# A Nanobody Against the Helical Face of a HEPN Domain

A methionine, with its flexible, nonpolar side chain, lay among the charged and polar residues of a largely helical site. The target was a HEPN domain-containing protein from Pseudomonadota, and the binder was a nanobody.

Target sequence: MNVDDLMTKAAQAAESARALLTRGDADGACNRAYYAMFDAARAALRAAGHDVGKTHRGLLNAFNDLLVKDGPMPKETGRLLKHAEAFRYVADYSDNAVDLADARNMVEQAESFVMTVRSILERLAPDSDHAPDMGQR

Starting nanobody: DVQLVESGGGLVQAGGSLRLSCAASGFTFSEYDMYWGRQAPGKGREWVSGITKSGITTAYASSVKGRFTISRDNAKNTLYLQMNNLKPEDTALYYCARANGYTLRGSYWGQGTQVTVSS

Folding the sequences together gives this model.
Amino acid sequence: MNVDDLMTKAAQAAESARALLTRGDADGACNRAYYAMFDAARAALRAAGHDVGKTHRGLLNAFNDLLVKDGPMPKETGRLLKHAEAFRYVADYSDNAVDLADARNMVEQAESFVMTVRSILERLAPDSDHAPDMGQR
Amino acid sequence: DVQLVESGGGLVQAGGSLRLSCAASGFTFSEYDMYWGRQAPGKGREWVSGITKSGITTAYASSVKGRFTISRDNAKNTLYLQMNNLKPEDTALYYCARANGYTLRGSYWGQGTQVTVSS
């Protein structure tokens, strides 16, 4: 799966997460939000020429060590990805249902993460270097 | 045709503020994520800020976070960028962009509005 496919998958997951949140499905929303962030992290690692980790822990470590520490990704993205992993672990082993407020926060974090990663990977340029009249496809 | 028209640029002293507007037409504005980008003379384009179609979630480049605020009014088909505590390095042509679905390929961009920050 190439970089564009991974980012597409991430964006679709984030939109699904928002849709599930709107329907009141807090657990489903968190699940989709979590996978959105990890798919975007995979895309970022692939785009930077690194091997994509097979485990989510390995992926988290690679993202932070290779893309955040001395790379192009803001510290915020590393923090969000770490929070998502920690939250999912707690949610999987908690006796309590996921709170809708926590689900709302997770979806917002996923949207911010995916938007930030996408923007950095896009470089915000159209297919040409010309600015105004070159916005056509 | 998709059209994006920026306004609100100008000359301002360091520490000052400007509010940029982007009027959108030719598409259903409320269905698209929107971005601000900028380009300084002789440099590549830089992403500045983004906002989701609902307006609920925003993101910022580290260089502008805490100083710039993106917003949108879906009823007026308008995107905004409030820029505070401006610095000479913020001098650039600022343009808004519509995200192109889920892909990384090209956004539609406006012609831009010039922001010049004097020291």
């Amino acid at each position: 799966m190439n970089v564009d496919d991974l980012m597409t998958k991430a964006a679709q997951a984030a939109e699904s997460a928002r849709a599930l949140l709107t329907r009141g499905d807090a657990d489903g929303a968190c699940n989709r939000a979590y996978y959105a962030m990890f798919d975007a992290a995979r895309a970022a690692l692939r785009a930077a020429g690194h091997d994509v980790g097979k485990t989510h822990r390995g992926l988290l470590n690679a993202f932070n060590d290779l893309l955040v520490k001395d790379g192009p990704m803001p510290k915020e993205t590393g923090r969000l990805l770490k929070h998502a992993e920690a939250f999912r672990y707690v949610a999987d082993y908690s006796d309590n249902a996921v709170d809708l407020a926590d689900a709302r926060n997770m979806v917002e974090q996923a949207e911010s993460f995916v938007m930030t990663v996408r923007s950095i990977l896009e470089r915000l340029a159209p297919d040409s270097d010309h600015a105004p009249d070159m916005g056509q496809r | 045709d998709v059209q994006l028209v920026e306004s609100g640029g100008g000359l301002v002293q360091a520490g000052g503020s400007l509010r940029l507007s982007c009027a959108a037409s030719g598409f259903t504005f409320s269905e698209y994520d929107m971005y601000w980008g900028r380009q300084a003379p002789g440099k590549g384009r830089e992403w500045v800020s983004g906002i989701t179609k609902s307006g609920i979630t925003t993101a910022y480049a580290s260089s502008v976070k805490g100083r710039f605020t993106i917003s949108r009014d879906n009823a007026k088909n308008t995107l905004y960028l409030q820029m505070n505590n401006l610095k000479p390095e913020d001098t650039a042509l600022y343009y808004c962009a519509r995200a192109n679905g889920y892909t990384l390929r090209g956004s539609y961009w406006g012609q831009g509005t010039q922001v010049t920050v004097s020291s």

All structures and binding effects described here were computed, not measured. Numbering runs sequentially along each chain, without an antibody scheme, making that methionine target Met115. Each variant was compared with the parent, the best design up to that point.

## The surface around target Met115

For the p.Gly50Arg variant, in CDR2, binding was expected to be far weaker than the parent's. Binder Gly50 had only grazed target Met115, and with arginine there the complex could not be modelled reliably. Glycine has no side chain, so the position probably lacked room for a long, charged one.

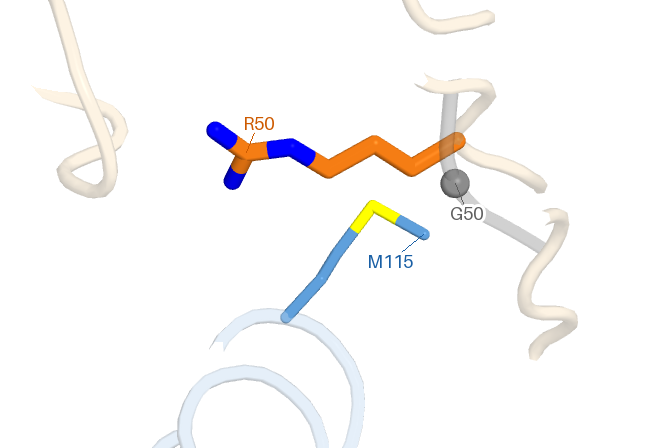
The p.Gly50Arg replacement beside target Met115, with the old residue in gray, the new in orange and the target in blue. In every panel, a dashed line is a polar contact in that particular model; the text goes by what most predictions agree on, which may be fewer bonds.

For p.Thr52Leu in CDR2 with p.Leu104Phe in CDR3, predicted binding was lower. Binder Thr52 had rested against target Glu111. Binder Leu104 had lain against target Met7, Arg118, Leu121 and Glu122, its backbone hydrogen-bonded to Asp4. Both replacements added bulk, but the variant had no dependable binding geometry, and neither could be blamed alone.

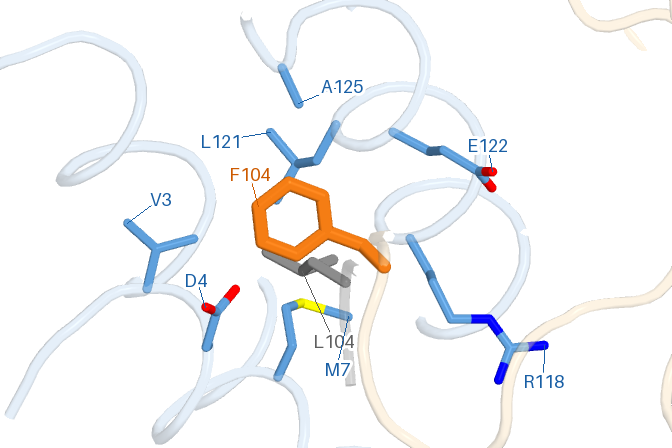
The p.Leu104Phe replacement among target Asp4, Met7, Arg118, Leu121 and Glu122.

Carrying p.Ala59Glu in CDR2, the nanobody was predicted to bind far less readily. The methyl group of binder Ala59 had sat against target Met115. Glutamate gave no convincing complex, perhaps because its larger side chain did not fit so close to the helix.

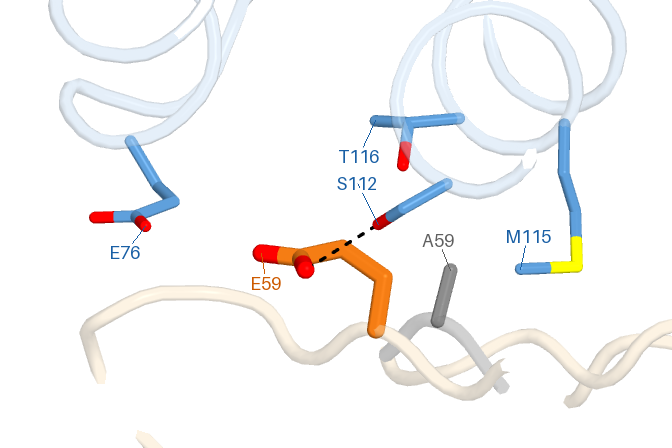
The p.Ala59Glu replacement near target Glu76, Ser112, Met115 and Thr116.

The p.Tyr35His variant, in CDR1, was expected to bind more strongly than the parent. Binder Tyr35 had merely brushed target Met115, Arg118 and Ser119, whereas histidine packed against Met115 and the nanobody shifted on the target. The smaller ring may have let the surfaces settle together. This variant became the parent.

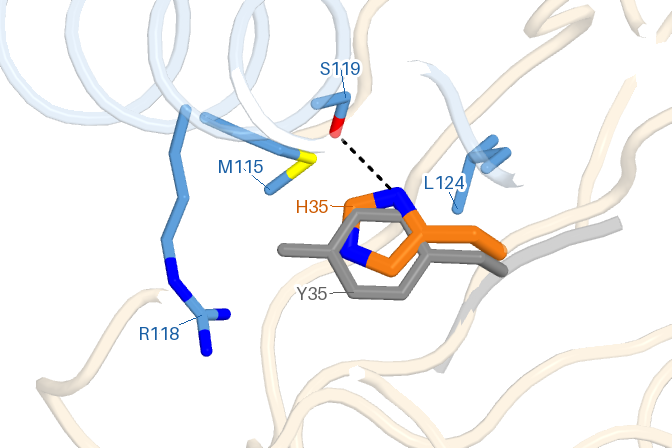
The p.Tyr35His replacement with target Met115, Arg118, Ser119 and Leu124.

## The glutamates of the target helices

For p.Thr52Glu in CDR2 with p.Tyr102Phe in CDR3, computed binding was much lower. In the shifted parent, binder Thr52 touched target Met115, while binder Tyr102 lay along target Thr8, Ala11, Gln12 and Glu15 and hydrogen-bonded to Glu15. The variant could not be placed with confidence. Phenylalanine lacks tyrosine's hydroxyl, and glutamate brought negative charge toward an acidic surface, so either could have been responsible.

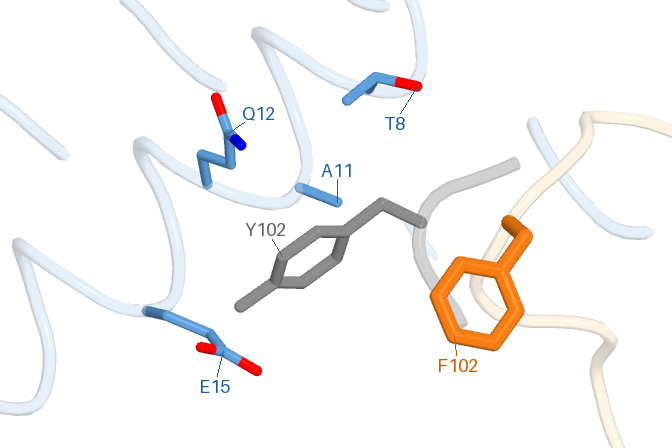
The p.Tyr102Phe replacement, overlaid on the parent's pose, with target Thr8, Ala11, Gln12 and Glu15.

With p.Thr57Arg in CDR2, the nanobody was predicted to bind much less readily. Binder Thr57 had hydrogen-bonded to target Glu111 and nestled against both Glu111 and Ser112. Arginine can pair with glutamate, yet no reliable complex emerged. A short hydroxyl-bearing side chain apparently suited this spot better than a long one of complementary charge.

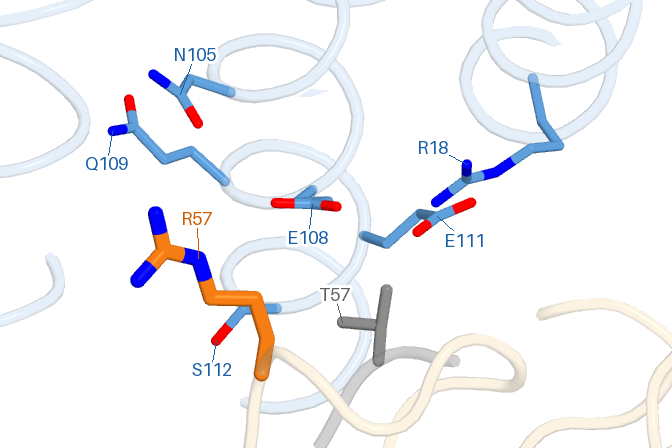
The p.Thr57Arg replacement near target Arg18, Glu108, Glu111 and Ser112.

## CDR3 and the patch around target Met7 and Arg118

For the variant combining p.Leu104Val and p.Tyr108Thr, both in CDR3, binding was expected to be stronger than the parent's. Binder Val104 kept the backbone hydrogen bond to target Asp4 and the contact with Met7, but exchanged Arg118 and Glu122 for the nonpolar Val3 and Leu121. Binder Tyr108 had leaned on target His130, whereas threonine found no lasting partner.

The nanobody shifted again. Binder Thr103 met target Asp4, the backbone of binder Ser107 hydrogen-bonded to target Glu122, and binder Trp47 lost touch with target Leu124. Compact valine may have matched the hydrophobic patch better, although the two replacements were never separated. Both were carried forward.

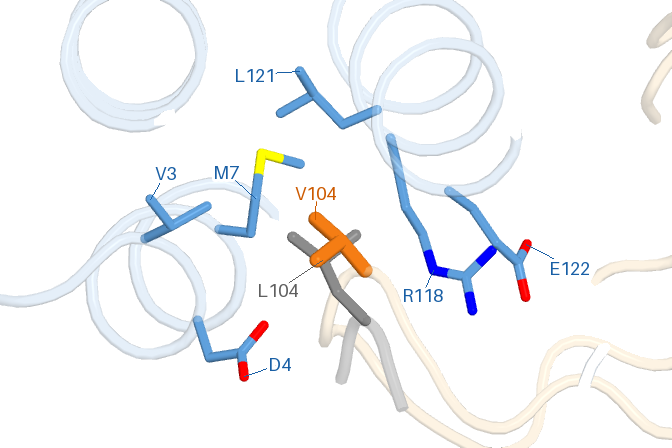
The p.Leu104Val replacement among target Val3, Asp4, Met7, Arg118, Leu121 and Glu122.

For p.Ala99Gln in CDR3, predicted binding was higher. Binder Ala99 had scarcely reached target Arg118, but the longer glutamine lay against it, plausibly filling a gap with a polar group suited to a charged neighbour. Elsewhere, binder Asp33 and Ala59 gained contact with target Met115, as did binder Thr52 with target Glu111. Hydrogen bonds were lost between binder His35 and target Ser119, and between the backbone of binder Gly101 and target Arg118. This variant became the parent.

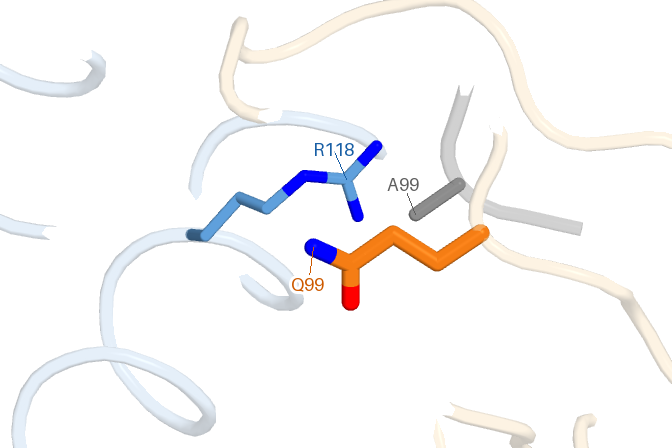
The p.Ala99Gln replacement beside target Arg118.

Bearing p.Gly50Met in CDR2 and p.Val104Lys in CDR3, the nanobody was predicted to bind far less readily. Binder Gly50 had skimmed target Met115, and binder Val104 had touched target Met7 and Leu121. No trustworthy arrangement was found for the variant. Crowding at the first position, a charge in the nonpolar patch at the second, or both could explain the loss.

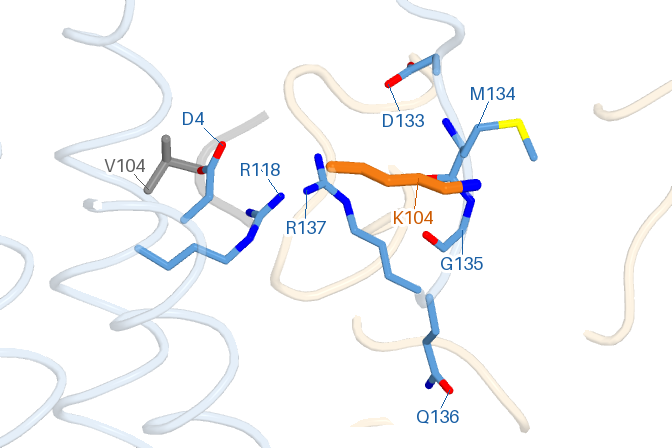
The p.Val104Lys replacement, overlaid on the parent's pose, with target Asp4, Arg118 and Asp133 through Arg137.

## Along the CDR2 and CDR3 loops

The p.Thr58Ala variant, in CDR2, was expected to bind on par with the parent. Threonine and alanine alike made only glancing contact with target Ser112, suggesting that the hydroxyl contributed little. The parent was retained.

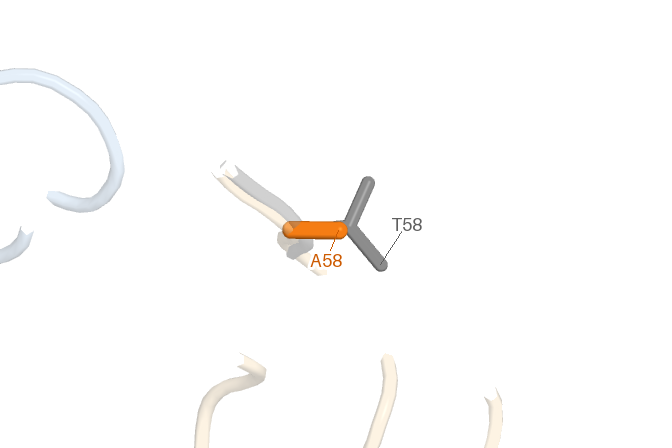
The p.Thr58Ala replacement, with no target residue near enough to be drawn.

For p.Asn100Thr in CDR3, computed binding held steady. Neither asparagine nor threonine engaged the target consistently, so there was probably little to gain or lose. The replacement was not kept.

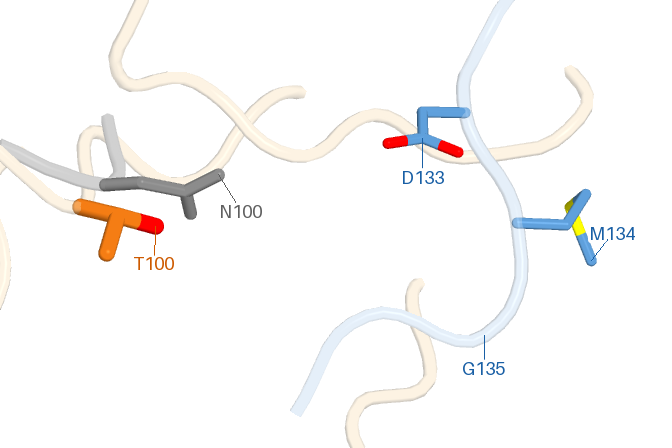
The p.Asn100Thr replacement with target Asp133, Met134 and Gly135.

With p.Gly50Leu, the nanobody was predicted to bind much less readily. The light contact of binder Gly50 with target Met115 gave way to a complex too uncertain to interpret. Leucine is ordinarily a good partner for methionine, so the result pointed to a lack of space, or to a backbone that needed glycine.

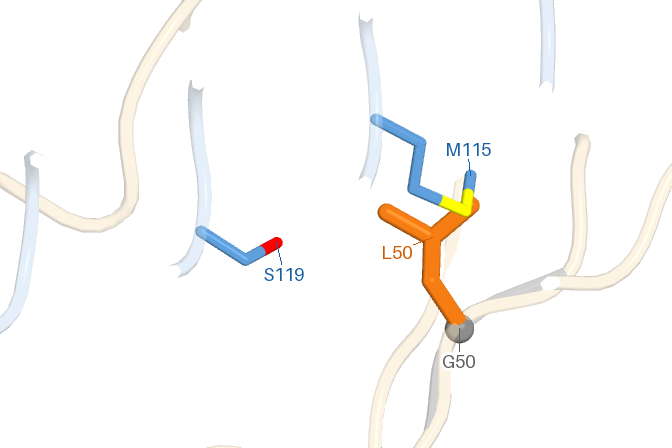
The p.Gly50Leu replacement, overlaid on the parent's pose, with target Met115 and Ser119.

For the variant pairing p.Gly50Met with p.Thr103Tyr in CDR3, binding was expected to be far weaker than the parent's. Binder Thr103 had rested on target Asp4, with a backbone hydrogen bond to target Arg118. The variant had no credible pose. Because it also lost the glycine beside target Met115, the effect of tyrosine itself remained unknown.

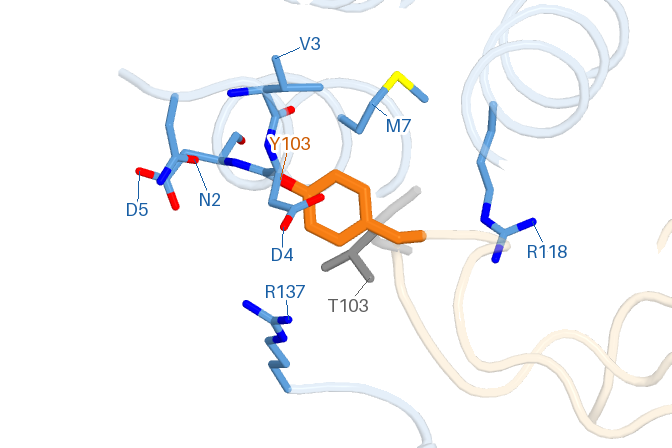
The p.Thr103Tyr replacement, overlaid on the parent's pose, near target Val3, Asp4, Met7 and Arg118.

For p.Ala59Leu, predicted binding was much lower. Binder Ala59 had fitted against target Met115, and leucine left the nanobody without a well-defined placement. Since charged glutamate and nonpolar leucine both fared badly here, size was the likelier obstacle.

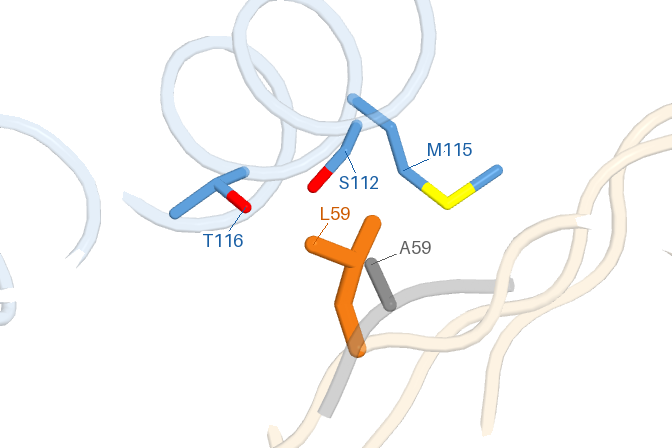
The p.Ala59Leu replacement near target Ser112, Met115 and Thr116.

Carrying p.Gly50Asp, the nanobody was predicted to bind far less readily. Even this short side chain, introduced beside target Met115, yielded no reliable complex. Basic, nonpolar and acidic residues had now all fared poorly in place of binder Gly50, consistent with a steric limit regardless of charge.

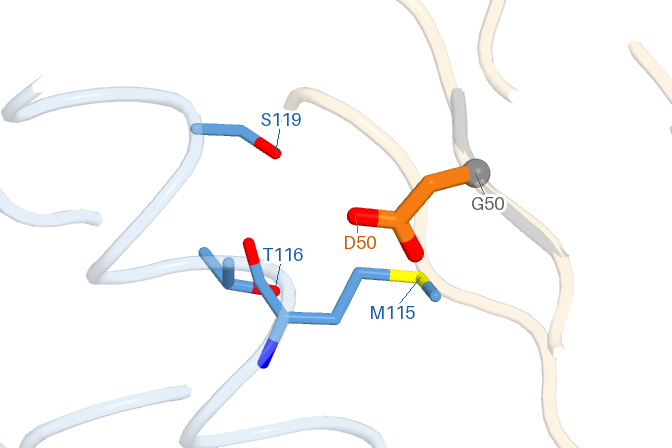
The p.Gly50Asp replacement, overlaid on the parent's pose, with target Met115, Thr116 and Ser119.

The variant with p.Lys53Asn in CDR2 and p.Val104Ile in CDR3 was expected to bind about as well as the parent. Binder Lys53 had formed a salt bridge with target Glu15, whereas asparagine made no persistent contact. Binder Ile104 kept the backbone bond to target Asp4 and the contact with Leu121, trading Met7 for Val3. Binder Thr52 also parted from target Glu111. Either the salt bridge mattered little or isoleucine offset its loss. The parent was retained.

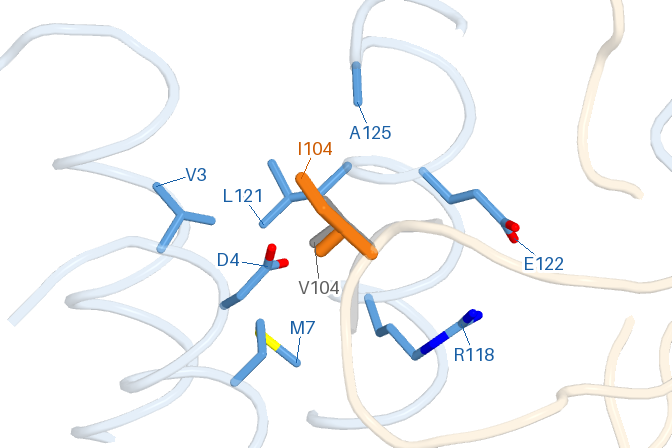
The p.Val104Ile replacement among target Val3, Asp4, Met7, Arg118 and Leu121.

## The whole interface

The best design carried p.Tyr35His, p.Ala99Gln, p.Leu104Val and p.Tyr108Thr. It was predicted to bind far better than the starting nanobody, and its interface was modelled with confidence.

Final nanobody: DVQLVESGGGLVQAGGSLRLSCAASGFTFSEYDMHWGRQAPGKGREWVSGITKSGITTAYASSVKGRFTISRDNAKNTLYLQMNNLKPEDTALYYCARQNGYTVRGSTWGQGTQVTVSS

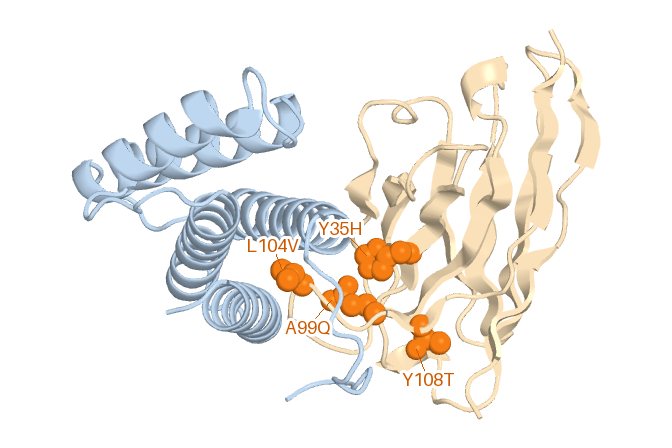
The final complex, with the target in pale blue, the binder in pale orange and side chains that differ from the start as orange spheres.

The predictions favored a close fit around target Met115, made by binder Asp33, His35 and Ala59, with histidine preferred to tyrosine at position 35. In CDR3 they favored glutamine at position 99 against target Arg118 and, on the evidence of paired replacements, a branched aliphatic residue at position 104 against target Leu121.

Hydroxyl-bearing binder residues met the target's glutamates: Thr57 with Glu111, Tyr102 with Glu15 and Ser107 with Glu122. From the binder's framework, Trp47 lay against target Thr116 and Ser119, and Lys65 formed a salt bridge with target Glu76, although neither was varied.

Binder positions 58 and 100 tolerated the modest replacements tried. The predictions argued against replacing Gly50, enlarging Ala59 or putting arginine in place of Thr57. Along that stretch of CDR2 they favored small residues, even where a larger one seemed chemically well matched to the target.